# Side-chain replacements in a minibinder against a Chamaesiphon DUF7674 protein

The target was a DUF7674 domain-containing protein from Chamaesiphon.

Target sequence: MDYIQIDRTNCMEIILLNFPAFQDRWDVHVADWHPSLPRPIALDISEFADFAIDTICVQNQPEIAKIAATIEMMLQQGDSIVEYAFRTMFLEQIAARSQRTGFDLDVFTSQLQPLGWYYWQDLDRQVSIHPL

Starting binder: MKYYNYKGKLVQVKNAEKRGKGFDIRFVLYDPEEGESVFFINQLNDKVARIYVFEGDEVKEKEVSAEKVKSMSDEELLELAMEVA

Modelled complex:
């Protein structure tokens, strides 16, 4: 059984393999980075969140389902920093951005799997206390 | 994205837009002695924002007033990030 631990060295390789449409955004992201410094995983995951937001905004349901499944894998198989970054720089960023722009999240949230849904419910409670 | 020096740190701003209803601020500090840190501020709701500072495998978080963050300059936000770290 090859249960692969996901960490900073393979997280974005997995994402790029599963989401060819993300490649153009990824190329810009890498090109904008400081050439002499290592790229922080939290920024990489935040860039994927922007891709996910675009995908949700156009209601690309098959891609959204694949995003939700990928997030579940990252939450389940990621090390502590990958897991934390997906909870915050991915899920929380989507929640914050949706309040700013008002796009419909139902197609995304209806497809969240158990861990993704658990963390989303916690965010949604916090957002709903004092809505924008 | 431009880089600049602030008190000996190399700073990169990925997003600092605060106009409108909410914000998701992202920037990076590179300290030649302390290494890199990534500073994110997500507005959770009308009242609350949450600050995240990632340093390698460590993360620190702090809640702050969303209105306070909206009133802060980039320099004030950088100082806040350095205090949280």
């Amino acid at each position: 059984m090859d249960y692969i631990q996901i960490d900073r060295t393979n997280c974005m390789e997995i994402i790029l393999l599963n989401f060819p449409a993300f490649q153009d955004r990824w190329d810009v992201h890498v090109a904008d980075w400081h050439p002499s410094l290592p790229r922080p995983i939290a920024l990489d995951i935040s860039e994927f969140a922007d891709f996910a937001i675009d995908t949700i905004c156009v209601q690309n349901q098959p891609e959204i389902a694949k995003i939700a499944a990928t997030i579940e894998m990252m939450l389940q198989q990621g090390d502590s920093i990958v897991e934390y970054a997906f909870r915050t720089m991915f899920l929380e960023q989507i929640a914050a951005r949706s309040q700013r722009t008002g796009f419909d999240l139902d197609v995304f949230t209806s497809q969240l799997q158990p861990l993704g849904w658990y963390y989303w419910q916690d965010l949604d409670r916090q957002v709903s206390i004092h809505p924008l | 994205m431009k880089y600049y020096n602030y008190k000996g740190k190399l700073v990169q701003v990925k997003n600092a837009e605060k106009r409108g209803k909410g914000f998701d601020i992202r920037f990076v500090l590179y300290d030649p002695e302390e290494g890199e840190s990534v500073f994110f501020i997500n507005q959770l709701n009308d009242k609350v924002a949450r600050i995240y500072v990632f340093e390698g495998d460590e993360v620190k978080e702090k809640e702050v007033s969303a209105e306070k963050v909206k009133s802060m300059s980039d320099e004030e936000l950088l100082e806040l990030a350095m205090e949280v770290a």

All structures and binding outcomes here were predicted from modeled interfaces, and none was measured.

## Step 1: F23Y and R50H

F23Y with R50H left predicted affinity about the same. On the binder's strand 5, Arg50 had formed a salt bridge with target Glu92 and a hydrogen bond to target Gln126, whereas histidine kept only a hydrogen bond to Glu92. Position 23, on strand 3, just grazed the target as either aromatic residue. The starting binder remained the parent sequence.

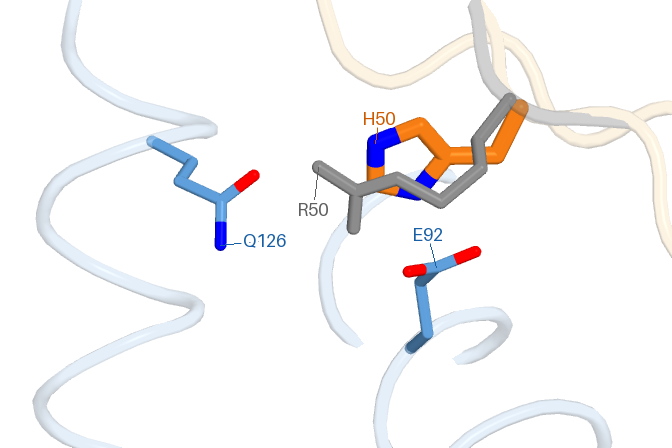
R50H beside target Glu92 and Gln126, with the old side chain in gray, the new one in orange and target residues in blue. Here and below, any dashes link polar atoms that lie close in one sampled model; the text counts only contacts that most of the models share.

## Step 2: Y30E and V38A

The calculation neither favored nor disfavored Y30E with V38A, and the pair was not kept. On binder strand 3, Glu30 lay against target Trp33 and Leu37 as tyrosine had, and also reached His34. On strand 4, the smaller Ala38 still met target Pro40 but lost Leu43. Glutamate's methylene groups may have supplied some of the ring's nonpolar contact.

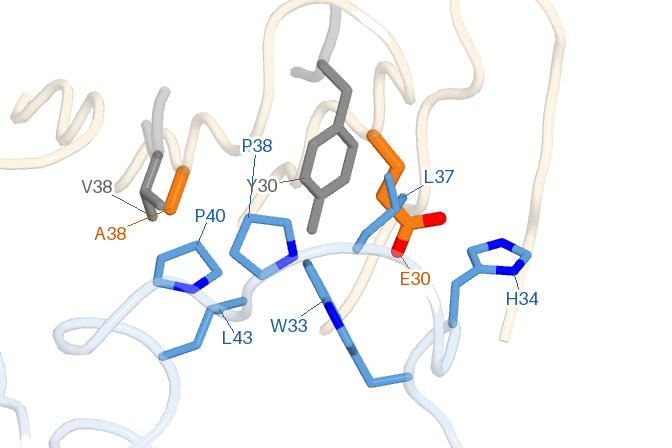
Y30E and V38A with target Trp33, His34, Leu37, Pro40 and Leu43.

## Step 3: K21I and E36K

With K21I and E36K, predicted affinity fell, so both were dropped. In a binder loop, Ile21 still touched target Leu132 but could not reproduce lysine's hydrogen bond to its backbone. On strand 4, where Glu36 had only brushed the target, Lys36 rested against target Trp33, Leu37 and Pro40. Binder Asn45 also lost contact with target His130. The contacts did not reveal which replacement was responsible.

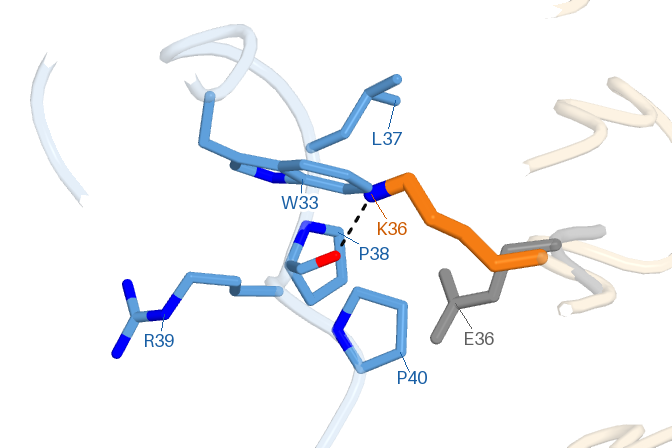
E36K near target Trp33, Leu37 and Pro40.

## Step 4: N42S and Y52N

N42S with Y52N was expected to leave affinity essentially unchanged, and the parent sequence stood. On binder strand 4, serine moved position 42's hydrogen bond from target Glu92 to Gln93. On strand 5, Asn52 retained tyrosine's contacts with target Thr88 and Met89 and its hydrogen bond to Glu92, while bonding to Tyr84 instead of leaning on it. Polar bonds may have compensated for the missing ring.

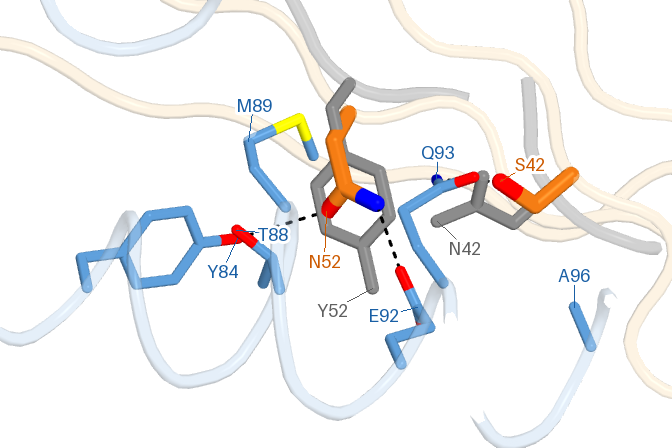
N42S and Y52N among target Tyr84, Thr88, Met89, Glu92 and Gln93.

## Step 5: R50Q

R50Q made the binder about as likely to bind, by the model, and was not adopted. Gln50 gave up arginine's links to target Glu92 and Gln126 and found no lasting partner. Together with step 1, this suggested that the salt bridge contributed little overall, as often happens when water competes for the charges.

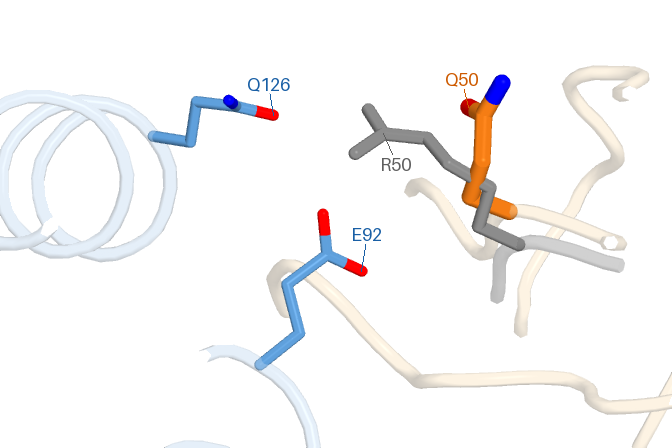
R50Q with target Glu92 and Gln126.

## Step 6: Y30D and N42D

The calculation disfavored Y30D with N42D, and neither was retained. Binder Asp30 touched target Leu37 but, unlike tyrosine or the longer glutamate, missed Trp33. Binder Asp42 traded a hydrogen bond to target Glu92 for a negative charge beside that carboxylate. Lost packing and repulsion were both plausible causes.

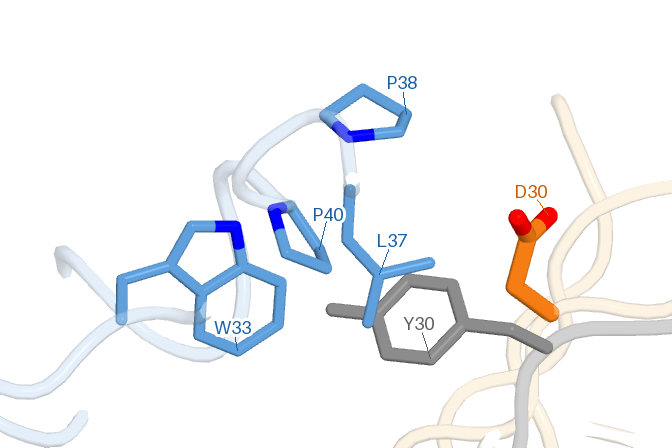
Y30D near target Trp33 and Leu37.

## Step 7: K21D

Predicted affinity held roughly steady with K21D, leaving the parent sequence in place. Binder Asp21 lost lysine's hydrogen bond and packing with target Leu132 and only skimmed target Arg100. Binder Asn45 again lost target His130. These contacts therefore looked dispensable, and their loss was a weak explanation for step 3.

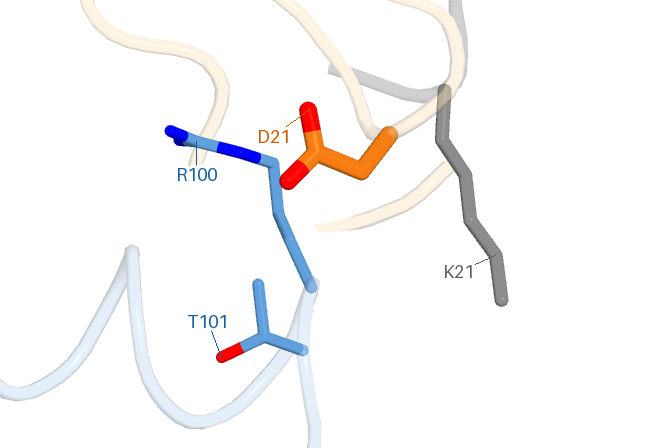
K21D near target Arg100 and Thr101, with the old binder superimposed on the new pose.

## Step 8: G22D and L44E

G22D with L44E was strongly disfavored by the calculation and discarded. The variant could not be placed reliably on the target, so its contacts were unknown. In the parent sequence, loop residue Gly22 had bonded through its backbone to target Arg100, while Leu44, on strand 4, lay against target Glu92 and made a backbone hydrogen bond to Gln99. Glu44 might have repelled Glu92, or the loop might have needed glycine's flexibility.

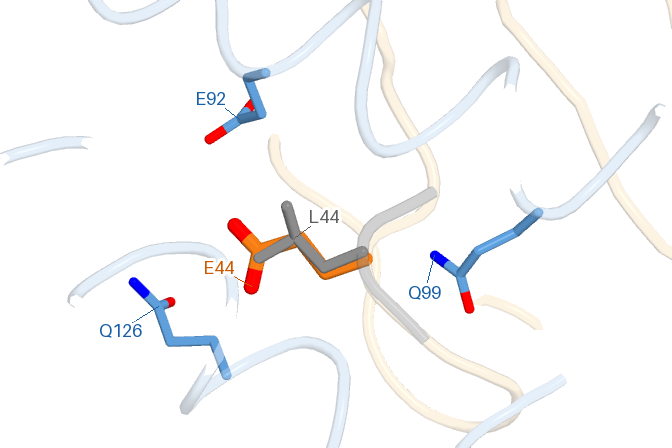
L44E near target Glu92, Gln99 and Gln126, with the variant superimposed on the earlier design's pose.

## Step 9: F40Y

F40Y produced no clear shift in predicted affinity and was not kept. On binder strand 4, Phe40 had nestled against target Ala42, Leu43, Ser46 and Met89. Tyrosine added hydrogen bonds to Ser46 and the Ala42 backbone but lost packing with Ala42 and Leu43, apparently an even exchange.

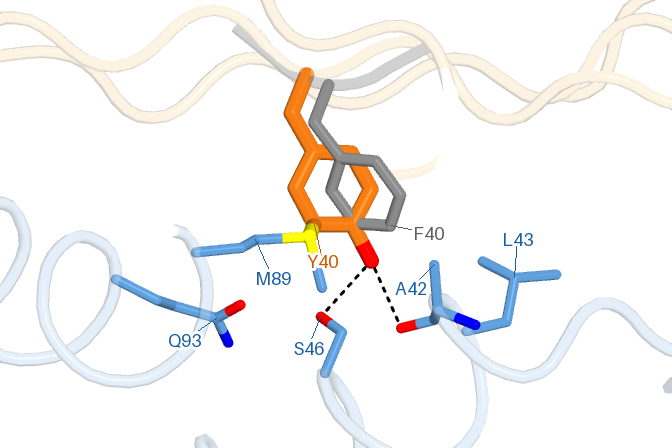
F40Y among target Ala42, Leu43, Ser46 and Met89.

## Step 10: M1L

The calculation was indifferent to M1L, so Met1 stayed. At the binder's N-terminus, both side chains made only glancing contact with target Asp32, which probably left this conservative replacement little to alter.

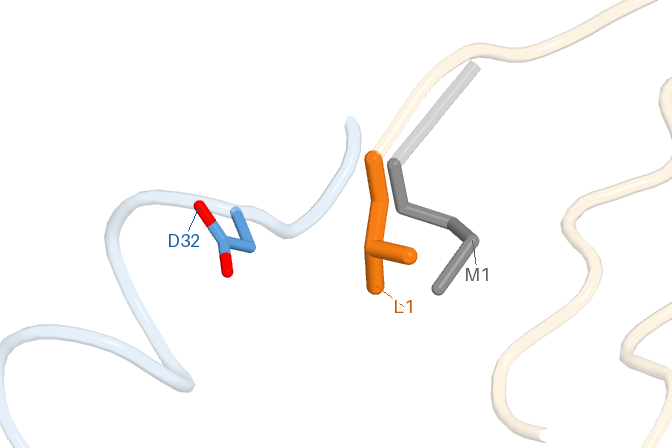
M1L beside target Asp32.

## Step 11: L44I

L44I was expected to enhance affinity, and this variant became the parent sequence. Binder Ile44 kept leucine's contact with target Glu92 and added Gln126, although the backbone hydrogen bond to Gln99 disappeared. Isoleucine branches at the beta carbon and suits strands well, so it may have steadied strand 4 while fitting the nonpolar stems of those target side chains.

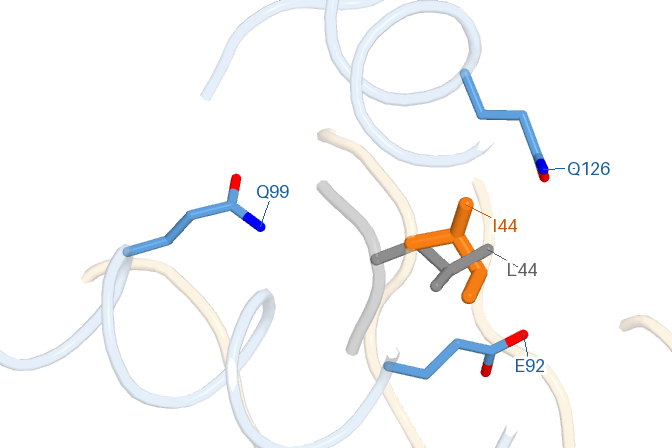
L44I with target Glu92, Gln99 and Gln126.

## Step 12: E17D and G22K

E17D with G22K made the binder less likely to bind, by the model, and the pair was set aside. Binder loop residue 17 went from faint contact with target Arg100 to no stable contact. Lys22 preserved glycine's backbone bond to Arg100 and lay alongside it, bringing positive charges together. Binder Asp24 lost target Gln93, and binder Asn42 lost its bond to the Thr88 backbone. As in step 8, removing glycine may have strained the loop, but neither step tested that alone.

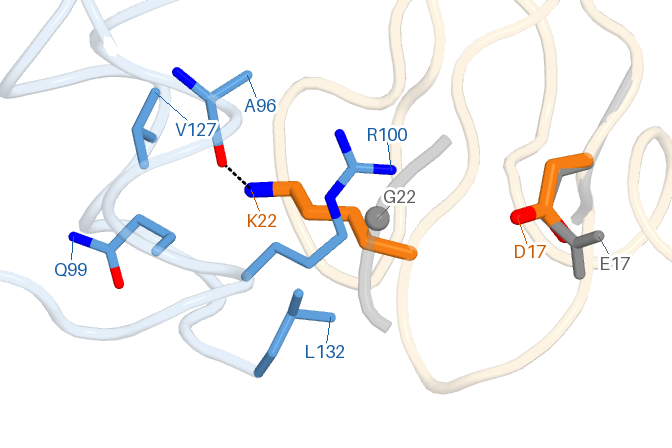
G22K and E17D near target Gln99, Arg100 and Leu132, with the old binder superimposed on the new pose.

## Step 13: R26Y

R26Y lowered predicted affinity and was rejected. On binder strand 3, Arg26 had formed a salt bridge with target Asp50 and a hydrogen bond to Ser46. Tyrosine kept the Ser46 bond, added one to Gln93 and pressed against Leu43 and Met89, but the salt bridge was gone. Binder Phe40 also lost target Ala42 and Leu43. The site seemed to prefer a flexible cation to a ring that might crowd its neighbor.

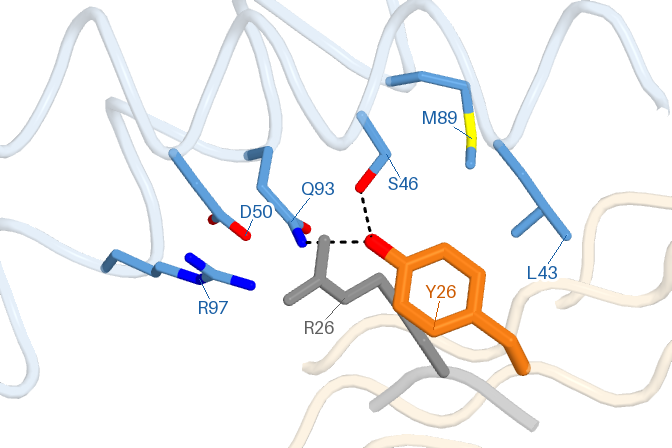
R26Y among target Leu43, Ser46, Asp50, Met89 and Gln93.

## Step 14: K21E and N42L

K21E with N42L was expected to reduce affinity and was not carried forward. Binder Glu21 lost the hydrogen bonds that position had made to the target's Arg100 and Leu132 backbones. Binder Leu42 touched target Glu92, Gln93 and Ala96 but could not replace asparagine's hydrogen bonds to Glu92 and the Thr88 backbone. Binder Asp24 also lost its salt bridge with target Arg100. Since an acid at position 21 had been tolerated in step 7, Leu42 was the likelier cause.

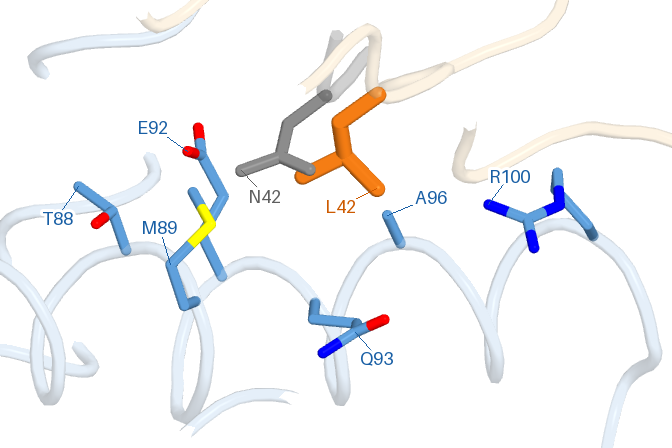
N42L with target Thr88, Glu92, Gln93 and Ala96.

## Step 15: Y3E and R26K

Predicted affinity rose with Y3E and R26K, and both entered the parent sequence. Position 3, on binder strand 1, had no persistent target contact before or after. Binder Lys26 preserved arginine's bonds to target Ser46 and Asp50, gained contact with Leu43, and no longer put a positive charge close to target Arg97. Relief of that repulsion could explain the gain, although Glu3 may have contributed.

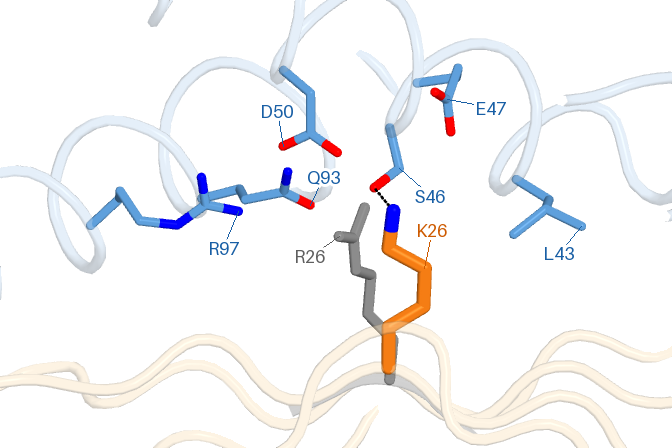
R26K among target Leu43, Ser46, Asp50 and Arg97.

## Step 16: N42L

With N42L alone, predicted affinity fell sharply, so Asn42 stayed. Binder Leu42 sat against target Glu92 and Ala96, again without the hydrogen bonds to Glu92 and the Thr88 backbone. Covering polar groups without bonding to them is usually costly. With serine tolerated in step 4 and aspartate part of a disfavored pair in step 6, the position appeared to want a neutral hydrogen-bond donor.

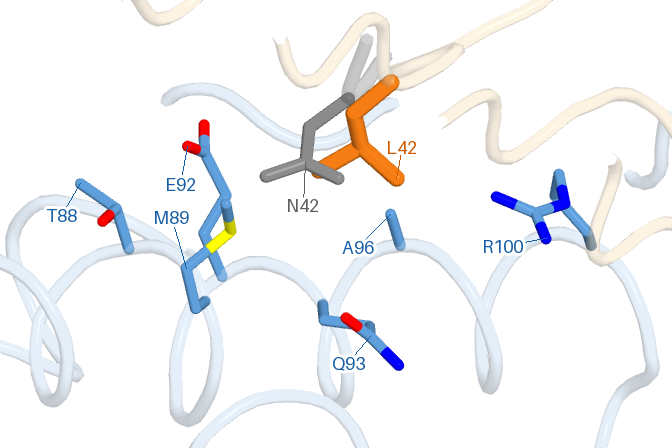
N42L near target Thr88, Glu92 and Ala96.

## Step 17: M1K and K21T

M1K with K21T was disfavored by the calculation, and the parent sequence was unchanged. Binder Lys1 lost the contact with target Asp32 that methionine had by then acquired. Binder Thr21 lost the backbone bond to target Arg100 and most of the contact with Leu132, while binder Asp24 lost packing with target Gln93 and Arg97. Both positions had tolerated other replacements, so the cause remained uncertain.

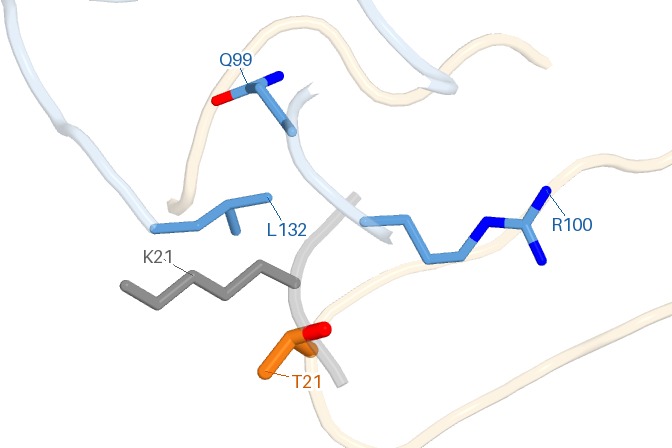
K21T near target Gln99, Arg100 and Leu132.

## Step 18: E17D and V59H

The calculation favored E17D with V59H, and both were kept. Binder Asp17 formed a salt bridge with target Arg100, which glutamate had simply rested against. On strand 6, His59 retained valine's contact with target Tyr84 and extended to Ile81. Binder Met1, Gln12 and Lys14 also gained contact with target Trp33. Either replacement could have helped, though Asp17 had made no such bridge in step 12, so its role probably depended on its surroundings.

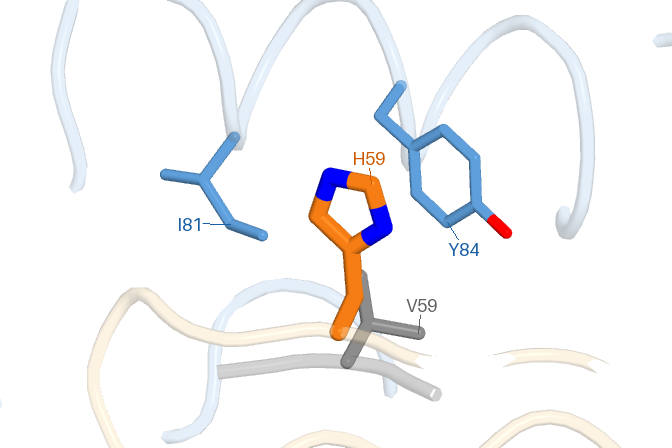
V59H against target Ile81 and Tyr84.

## The resulting binder

The best design carried Y3E, E17D, R26K, L44I and V59H. Its interface was modeled with confidence, and it was far more likely to bind than the starting binder, by the model.

Final sequence: MKEYNYKGKLVQVKNADKRGKGFDIKFVLYDPEEGESVFFINQINDKVARIYVFEGDEHKEKEVSAEKVKSMSDEELLELAMEVA

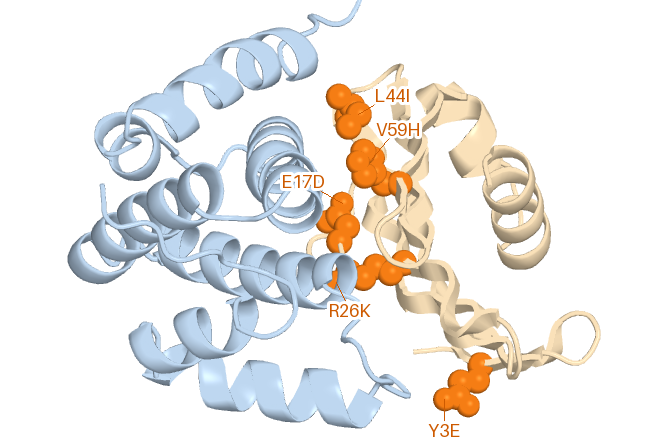
The final complex, with the target in pale blue, the binder in pale orange and side chains that differ from the start as orange spheres.

## What this target wants from a binder

The predictions favored a binder whose strands covered the target's nonpolar patches and paired with the charges around them. Binder Phe40, Tyr52, Phe54 and His59 covered target Ala42, Ile81, Tyr84 and Met89, while Val28 and Val38 met target Trp33 and Leu43. There was some latitude, since Tyr40 was tolerated, as was Asn52 alongside Ser42.

The clearest single-position preferences were isoleucine at binder position 44, against target Glu92 and Gln126, and asparagine over leucine at 42, where a small neutral donor seemed to fit. Position 26 appeared to need a cation facing target Asp50, with lysine in the best design. Binder Asp17 and Asp24 complemented target Arg100, and Asp24 also paired with Arg97, though Asp24 was never varied. The salt bridge from binder Arg50 looked optional.

The predictions argued against leucine at binder position 42 and tyrosine at 26. On weaker evidence from paired replacements, they also discouraged acids at 42 or 44 next to target Glu92, aspartate at 30, and replacing Gly22.